Notebook: a minibinder for a peptidase inhibitor family I36 protein

The landmark of this site was a tyrosine held between two glycines on a strand of the target, a broad aromatic side chain with almost nothing bulky beside it. The target was a peptidase inhibitor family I36 protein from Streptomyces sp. CB02923, and the binder was a minibinder of 88 residues. Every structure and every binding outcome here was computed; none was measured at the bench.

Target sequence: MGAGPALAAPGAYVTVGYGINACESGKLCLYKDVNHNSRATHAVMLTNRNVNSLSNYEFDNKASSYVNRSGRVVTLYKGQLHKGAEMTLDPGNRARVFPTGWDDTITSIKFH

Starting binder sequence: MLKSVIEKLEKIFEAKNKSKEEIKEELKKVFEKEKVSVEINIKQPDGPESRFLARPENIEKAVEELVEVKEKRKKGKKPESFSVKVSK

Predicted complex (target, then binder):
């Protein structure tokens, strides 16, 4: 670290980590593994803006748990461009697993 | 571009039969080759959050911190939360 300044935080990006606090405040976070990657250090997708295709982040069809710290209602879609089956997350909603049929299916994200 | 760094980090962190020295060298190789800045965030169960930032020209301490996180996990003493963000 030394005296270095804080890195700029983009609106959407991928990290590697685990735990609830790997989700930056203000973000919707998708974790590659169940239980917020608690048993394996894996990718975490974070965003505060719409994502037309998670494939741009190599994260399409990867999410197995989530944390919505964005303060907004978020819709997750099985299709690209906010199409196909959808599920809605209220602010603060979190889950250690997705509902049946939703694990590894999320492809786009829309904020409300 | 950064996708290969993420995939390499996942593989390094989940490696089971590598020494501390091997992990350190693999992390250095990834960060130096890609010339990335690294931000590490750690939350201990009963302690404060800590943040550590390193630019490409000075990544050795960041590598040491990541090795320690992996070692603590092997010993069952992992932080409550951990993340590493890379950027150019």
């Amino acid at each position: 670290m030394g005296a270095g300044p804080a890195l700029a935080a983009p609106g959407a990006y991928v990290t590697v980590g685990y735990g609830i606090n790997a989700c930056e405040s203000g973000k919707l976070c998708l974790y590659k593994d169940v239980n917020h990657n608690s048993r394996a250090t894996h990718a975490v997708m974070l965003t505060n803006r719409n994502v037309n295709s998670l494939s741009n982040y190599e994260f399409d069809n990867k999410a197995s748990s989530y944390v919505n710290r964005s303060g907004r209602v978020v819709t997750l879609y099985k299709g690209q461009l906010h199409k196909g089956a959808e599920m809605t997350l209220d602010p603060g909603n979190r889950a250690r697993v997705f509902p049946t049929g939703w694990d590894d299916t999320i492809t786009s994200i829309k904020f409300h | 571009m950064l996708k290969s760094v993420i995939e390499k980090l996942e593989k390094i962190f989940e490696a089971k039969n590598k020494s501390k020295e091997e992990i350190k060298e693999e992390l250095k190789k990834v960060f130096e080759k890609e010339k990335v800045s690294v931000e590490i965030n750690i939350k201990q169960p009963d302690g404060p959050e800590s943040r550590f930032l390193a630019r490409p020209e000075n990544i050795e301490k960041a590598v040491e911190e990541l090795v320690e996180v992996k070692e603590k996990r092997k010993k069952g003493k992992k932080p409550e939360s951990f993340s590493v963000k890379v950027s150019k």

That tyrosine was the target's Y18. In the starting model, the binder's third strand ran beside the target strand holding V14 to Y18, while its first helix crossed the same strand and reached K32, T41 and H42. The binder's first two strands lay near the target's loop around A6 and L7. This was the first working design.

Carrying F82L, the binder was predicted to bind far worse than the working design. F82, on the binder's third strand, had packed on the target's G17, Y18 and T41 and shared a backbone hydrogen bond with Y18. With leucine, the model settled on no confident placement. Leucine is greasy but not aromatic, which may matter beside Y18. F82 stayed.

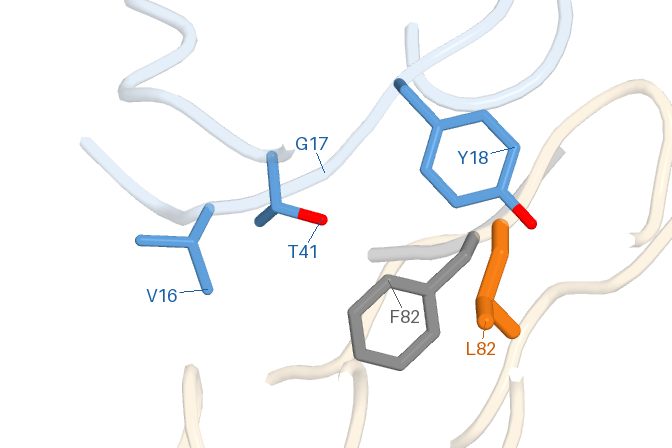
F82L on the binder, with the old side chain in gray, the new one in orange and the target's V16, G17, Y18 and T41 in blue. Only one of the repeated predictions is pictured each time, with dashes for its possible hydrogen bonds; the text counts only contacts that most of the models share.

If E10A was made, the binder was expected to bind the target far worse. E10, on the first helix, had formed a salt bridge with the target's K32, hydrogen bonds to H42 and the backbone of A43, and packing on H42. Alanine only grazed V16 and T41. It has neither charge nor hydrogen-bonding group, a likely reason for the drop. E10 was kept.

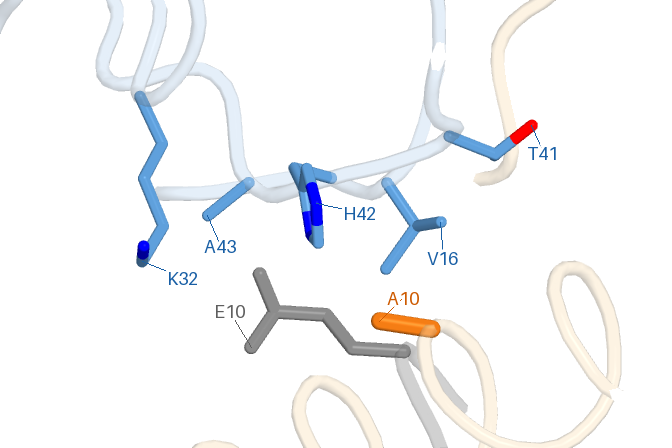
E10A on the binder, with the target's V16, K32, T41, H42 and A43.

As long as S83T was included, the binder was predicted to underperform the working design by a wide margin. S83, on the third strand, had packed on the target's A22; threonine packed on both T15 and A22. Yet the neighboring S81 lost its hydrogen bonds to the backbone of I20 and N21. The added bulk may have disturbed that neighbor. The replacement was dropped.

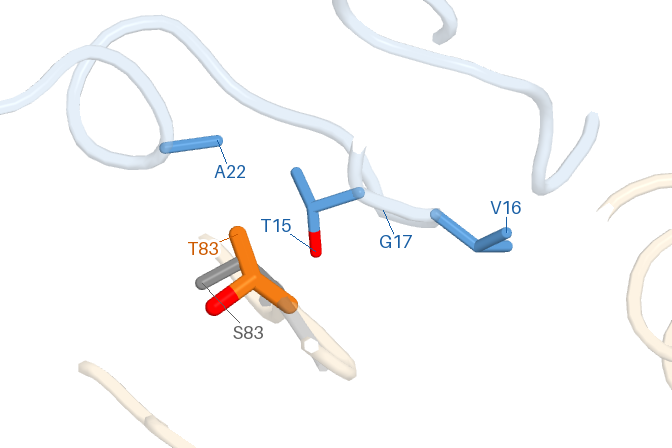
S83T on the binder, with the target's T15, V16, G17 and A22.

Introduce L9Y and what you got was a large predicted decline in binding. L9, on the first helix, had packed on the target's V16. The tyrosine mutant had no reliable modelled pose, so its new contacts could not be read. Tyrosine is larger and carries a polar hydroxyl, which may suit a spot beside valine poorly. Leucine remained.

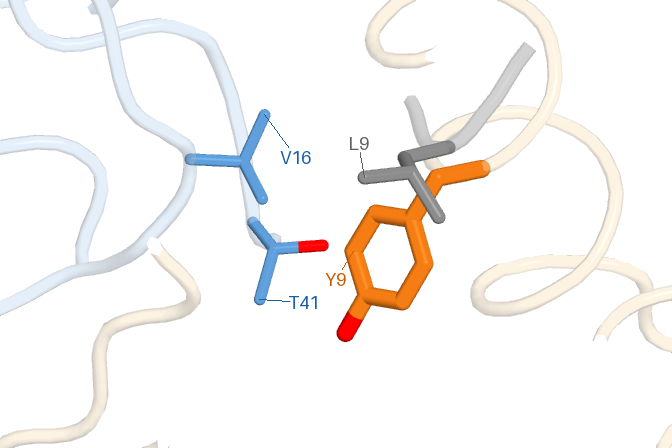
L9Y on the binder, with the target's V16 and T41.

Carrying S87A, the binder was predicted to bind far worse than the working design. S87, near the end of the third strand, had only brushed the target's L7, and the mutant again gave no pose to trust. Alanine lacks serine's hydroxyl, but so slight a contact does not explain so large a loss. S87 was retained.

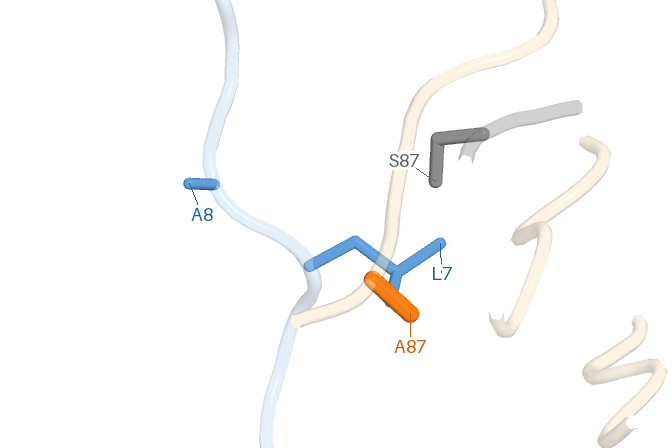
S87A on the binder, laid onto the earlier design's pose, with the target's L7 and A8.

If L53V was made, the binder was expected to bind the target better. L53, on the second strand, had packed on the target's A6 and L7; valine kept only L7. Meanwhile the binder's E39 gained packing on A6 and a hydrogen bond to the backbone of L7, though K85 lost its hydrogen bond to the backbone of A8. The smaller side chain may have left room for E39. L53V was carried forward into a new working design.

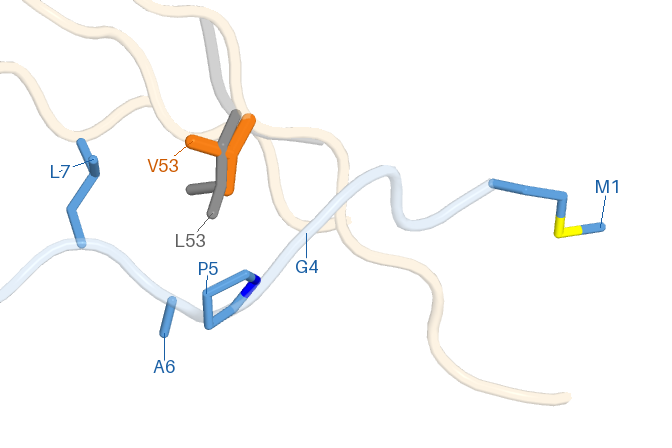
L53V on the binder, with the target's M1, G4, P5, A6 and L7.

As long as F52V was included, the binder was predicted to underperform the working design by a wide margin. F52, beside the new valine on the second strand, had lightly touched the target's M1, G2 and A3. The valine held no steady contact, and the binder's E39 and R51 both lost packing on A6. Valine is smaller and not aromatic, which may account for part of the loss. F52 stayed.

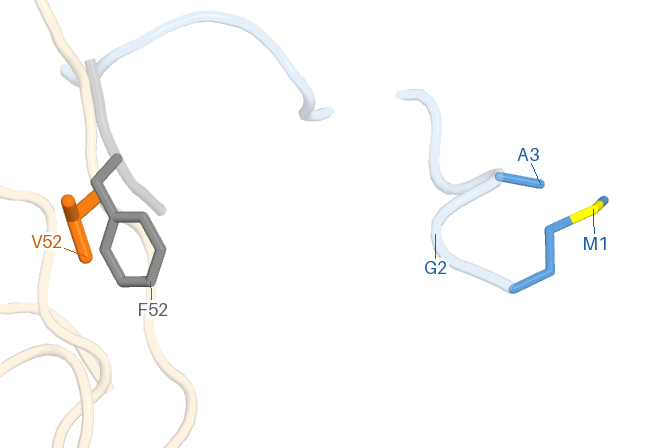
F52V on the binder, with the target's M1, G2 and A3.

Introduce E49I and what you got was no real predicted shift in binding. E49, in a binder loop, had hydrogen-bonded to the target's N21; isoleucine packed on N21 instead. One kind of contact seems to have made up for the other. With nothing gained, the working design kept E49.

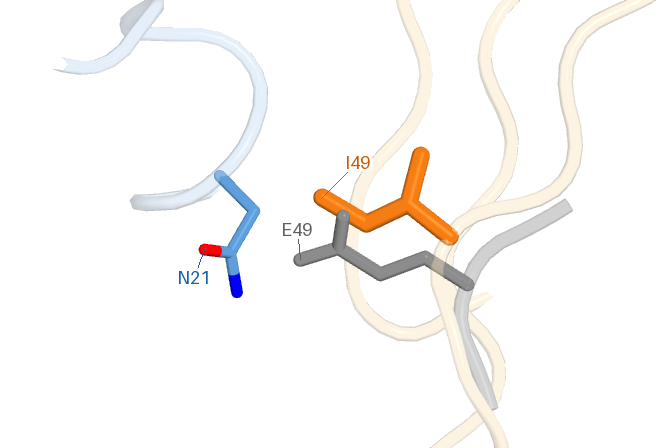
E49I on the binder, with the target's N21.

Carrying E39L, the binder was predicted to bind worse than the working design. E39, on the first strand, had packed on the target's A6 and L7 and hydrogen-bonded to the backbone of L7. Leucine cannot make that hydrogen bond with its side chain, and it found no steady contact of its own. Losing the bond probably contributed. Nearby, S37 also lost its packing on L7. E39 was kept.

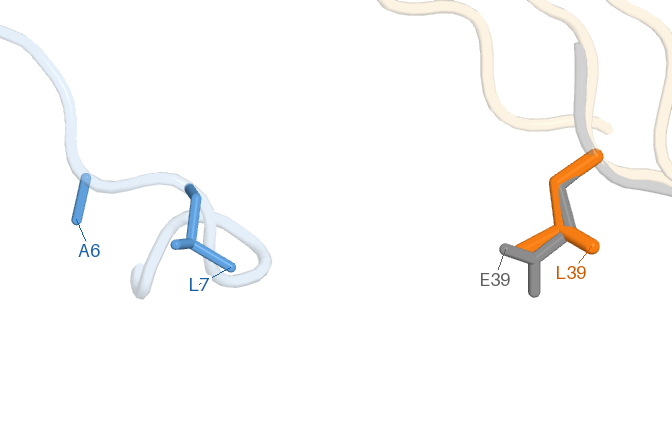
E39L on the binder, with the target's A6 and L7.

If K3G was made, the binder was expected to bind the target about equally well. K3, near the start of the first helix, had packed on the target's E58, an oppositely charged residue. Glycine, with no side chain beyond a hydrogen, scarcely met it. This contact appears to have counted for little. K3G was not carried forward.

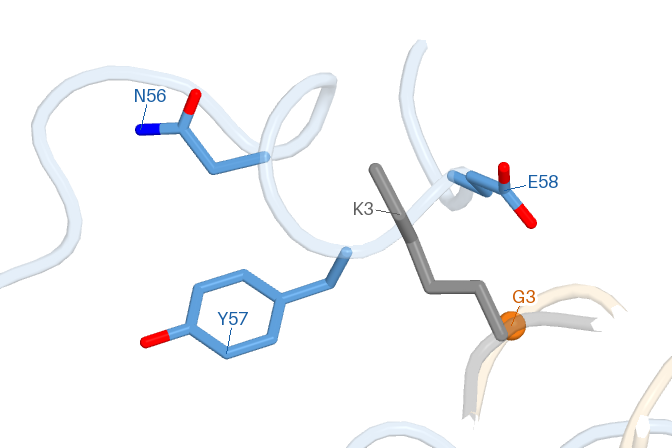
K3G on the binder, with the target's N56, Y57 and E58.

As long as R51Y was included, the binder was predicted to underperform the working design. R51, on the second strand, had packed on the target's A6 and shared a backbone hydrogen bond with A3. Tyrosine kept neither, and the binder's E39 lost its contacts with A6 and the backbone of L7. A bulky, uncharged ring may fit this loop less well than arginine. R51 remained.

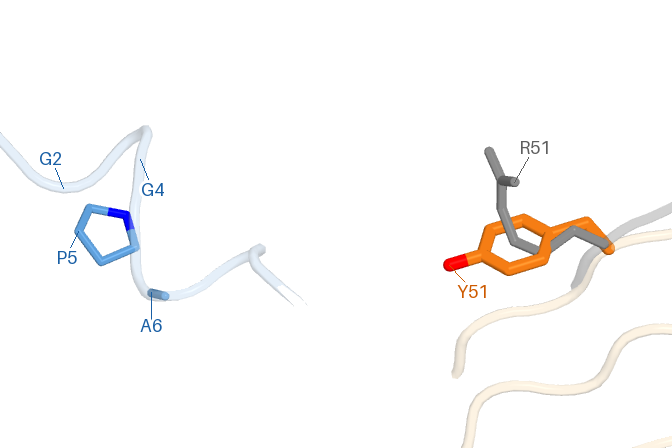
R51Y on the binder, with the target's G2, G4, P5 and A6.

Introduce K3R and what you got was no real predicted shift in binding. The arginine packed on the target's E58 just as lysine had. Both side chains are positively charged, so the likeness was unsurprising. The working design went on with K3.

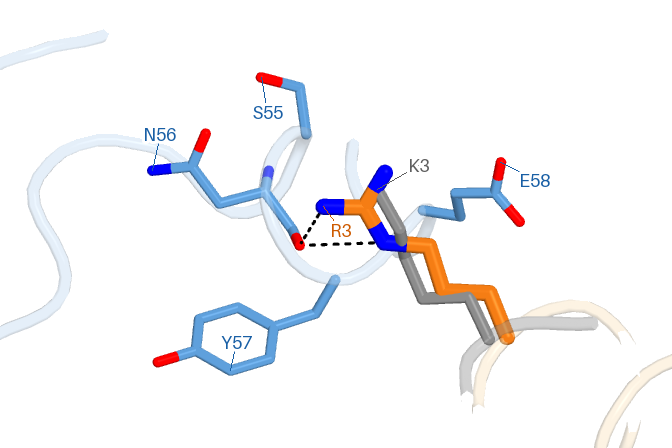
K3R on the binder, with the target's S55, N56, Y57 and E58.

Carrying E49R, the binder was predicted to bind far worse than the working design. Arginine kept the hydrogen bond to the target's N21 but brought a positive charge close to the target's R69. Since the uncharged isoleucine had been tolerated here, that repulsion is a likelier cause than the loss of glutamate itself. E49 was retained.

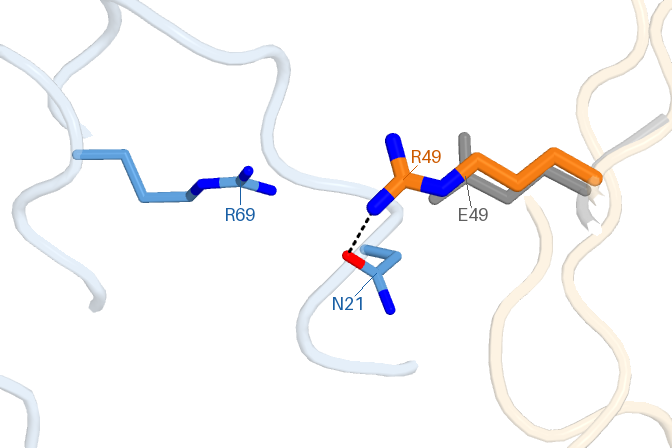
E49R on the binder, with the target's N21 and R69.

If E10D was made, the binder was expected to bind the target far worse. Aspartate kept the salt bridge with the target's K32 and the hydrogen bond to H42. It lost the packing on H42 and A43 and the hydrogen bond to the backbone of A43. Aspartate has the same charge on a shorter side chain, so charge alone was apparently not enough. E10 stayed.

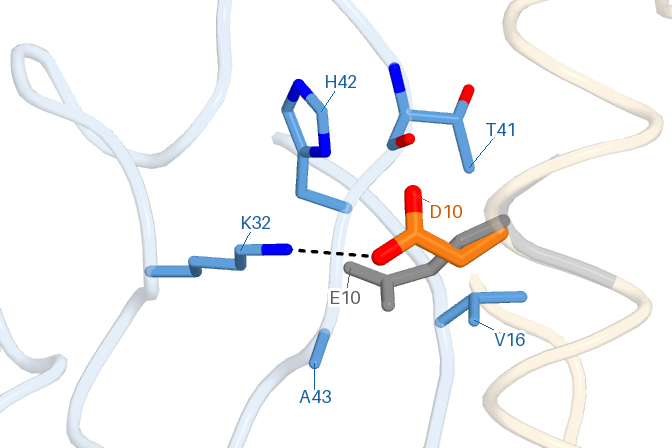
E10D on the binder, with the target's V16, K32, T41, H42 and A43.

As long as K85R was included, the binder was predicted to outbind the working design. K85, on the third strand, had packed on the target's A9, Y13 and T15. Arginine kept all three and added hydrogen bonds to the backbone of L7 and A8. It has more hydrogen-bonding groups than lysine at the same charge, a plausible source of the gain. K85R was carried forward alongside L53V.

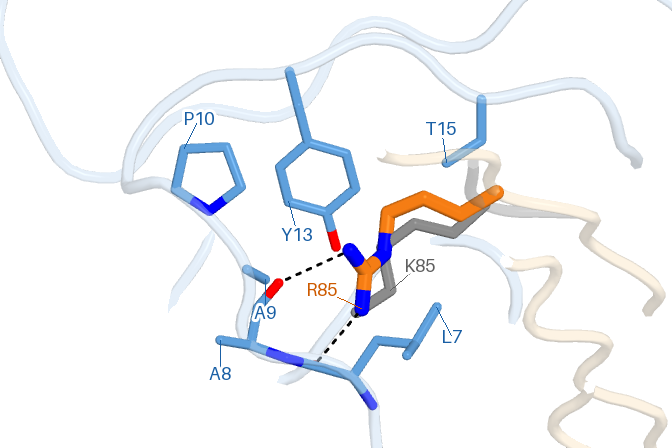
K85R on the binder, with the target's L7, A8, A9, P10, Y13 and T15.

Introduce E80M and what you got was a large predicted decline in binding. E80, on the third strand, had barely met the target's Y18, G19 and N21, and the methionine mutant had no dependable pose. Methionine swaps a charge for a greasy side chain, but these contacts do not explain the size of the loss. E80 was kept.

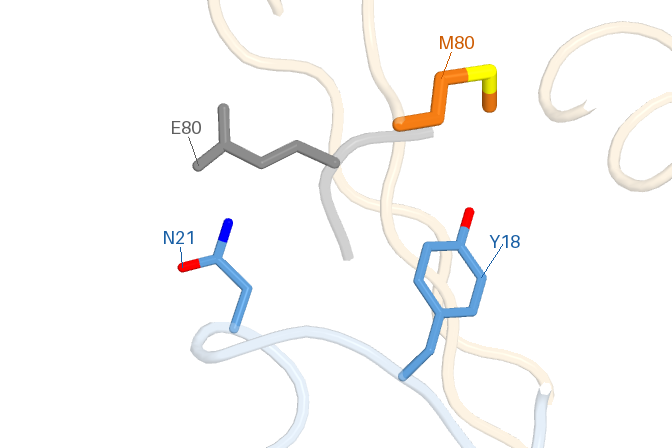
E80M on the binder, with the target's Y18 and N21.

The best design overall was therefore the starting binder with L53V and K85R, predicted to bind better than the start.

Final binder sequence: MLKSVIEKLEKIFEAKNKSKEEIKEELKKVFEKEKVSVEINIKQPDGPESRFVARPENIEKAVEELVEVKEKRKKGKKPESFSVRVSK

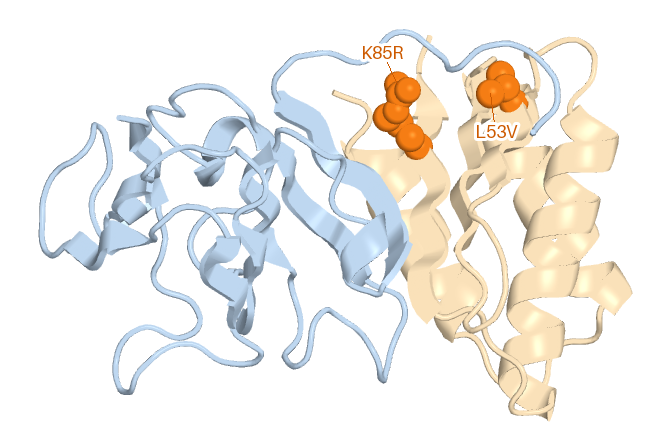
The whole final complex, with the target in pale blue, the binder in pale orange and the side chains that differ from the start as orange spheres.

Taken together, the predictions favored a binder that kept glutamate at position 10, where the target's K32, H42 and A43 seemed to want both negative charge and length; neither alanine nor the shorter aspartate would do. They favored phenylalanine at 82 beside Y18 and leucine at 9 against V16, though only one replacement was tried at each. Around the target's L7, they favored a modest greasy residue at 53, a hydrogen-bonding glutamate at 39 and arginine at 85, which could reach the backbone of L7 and A8. Arginine at 51 and phenylalanine at 52 also looked worth keeping.

Small serines at 83 and 87 and glutamate at 80 were best left alone, although the contacts gave little reason for the last two. Position 49 accepted glutamate or isoleucine, but a positive charge near R69 was to be avoided. Position 3 was permissive: lysine, arginine and glycine were predicted to perform alike, so it offered little to gain.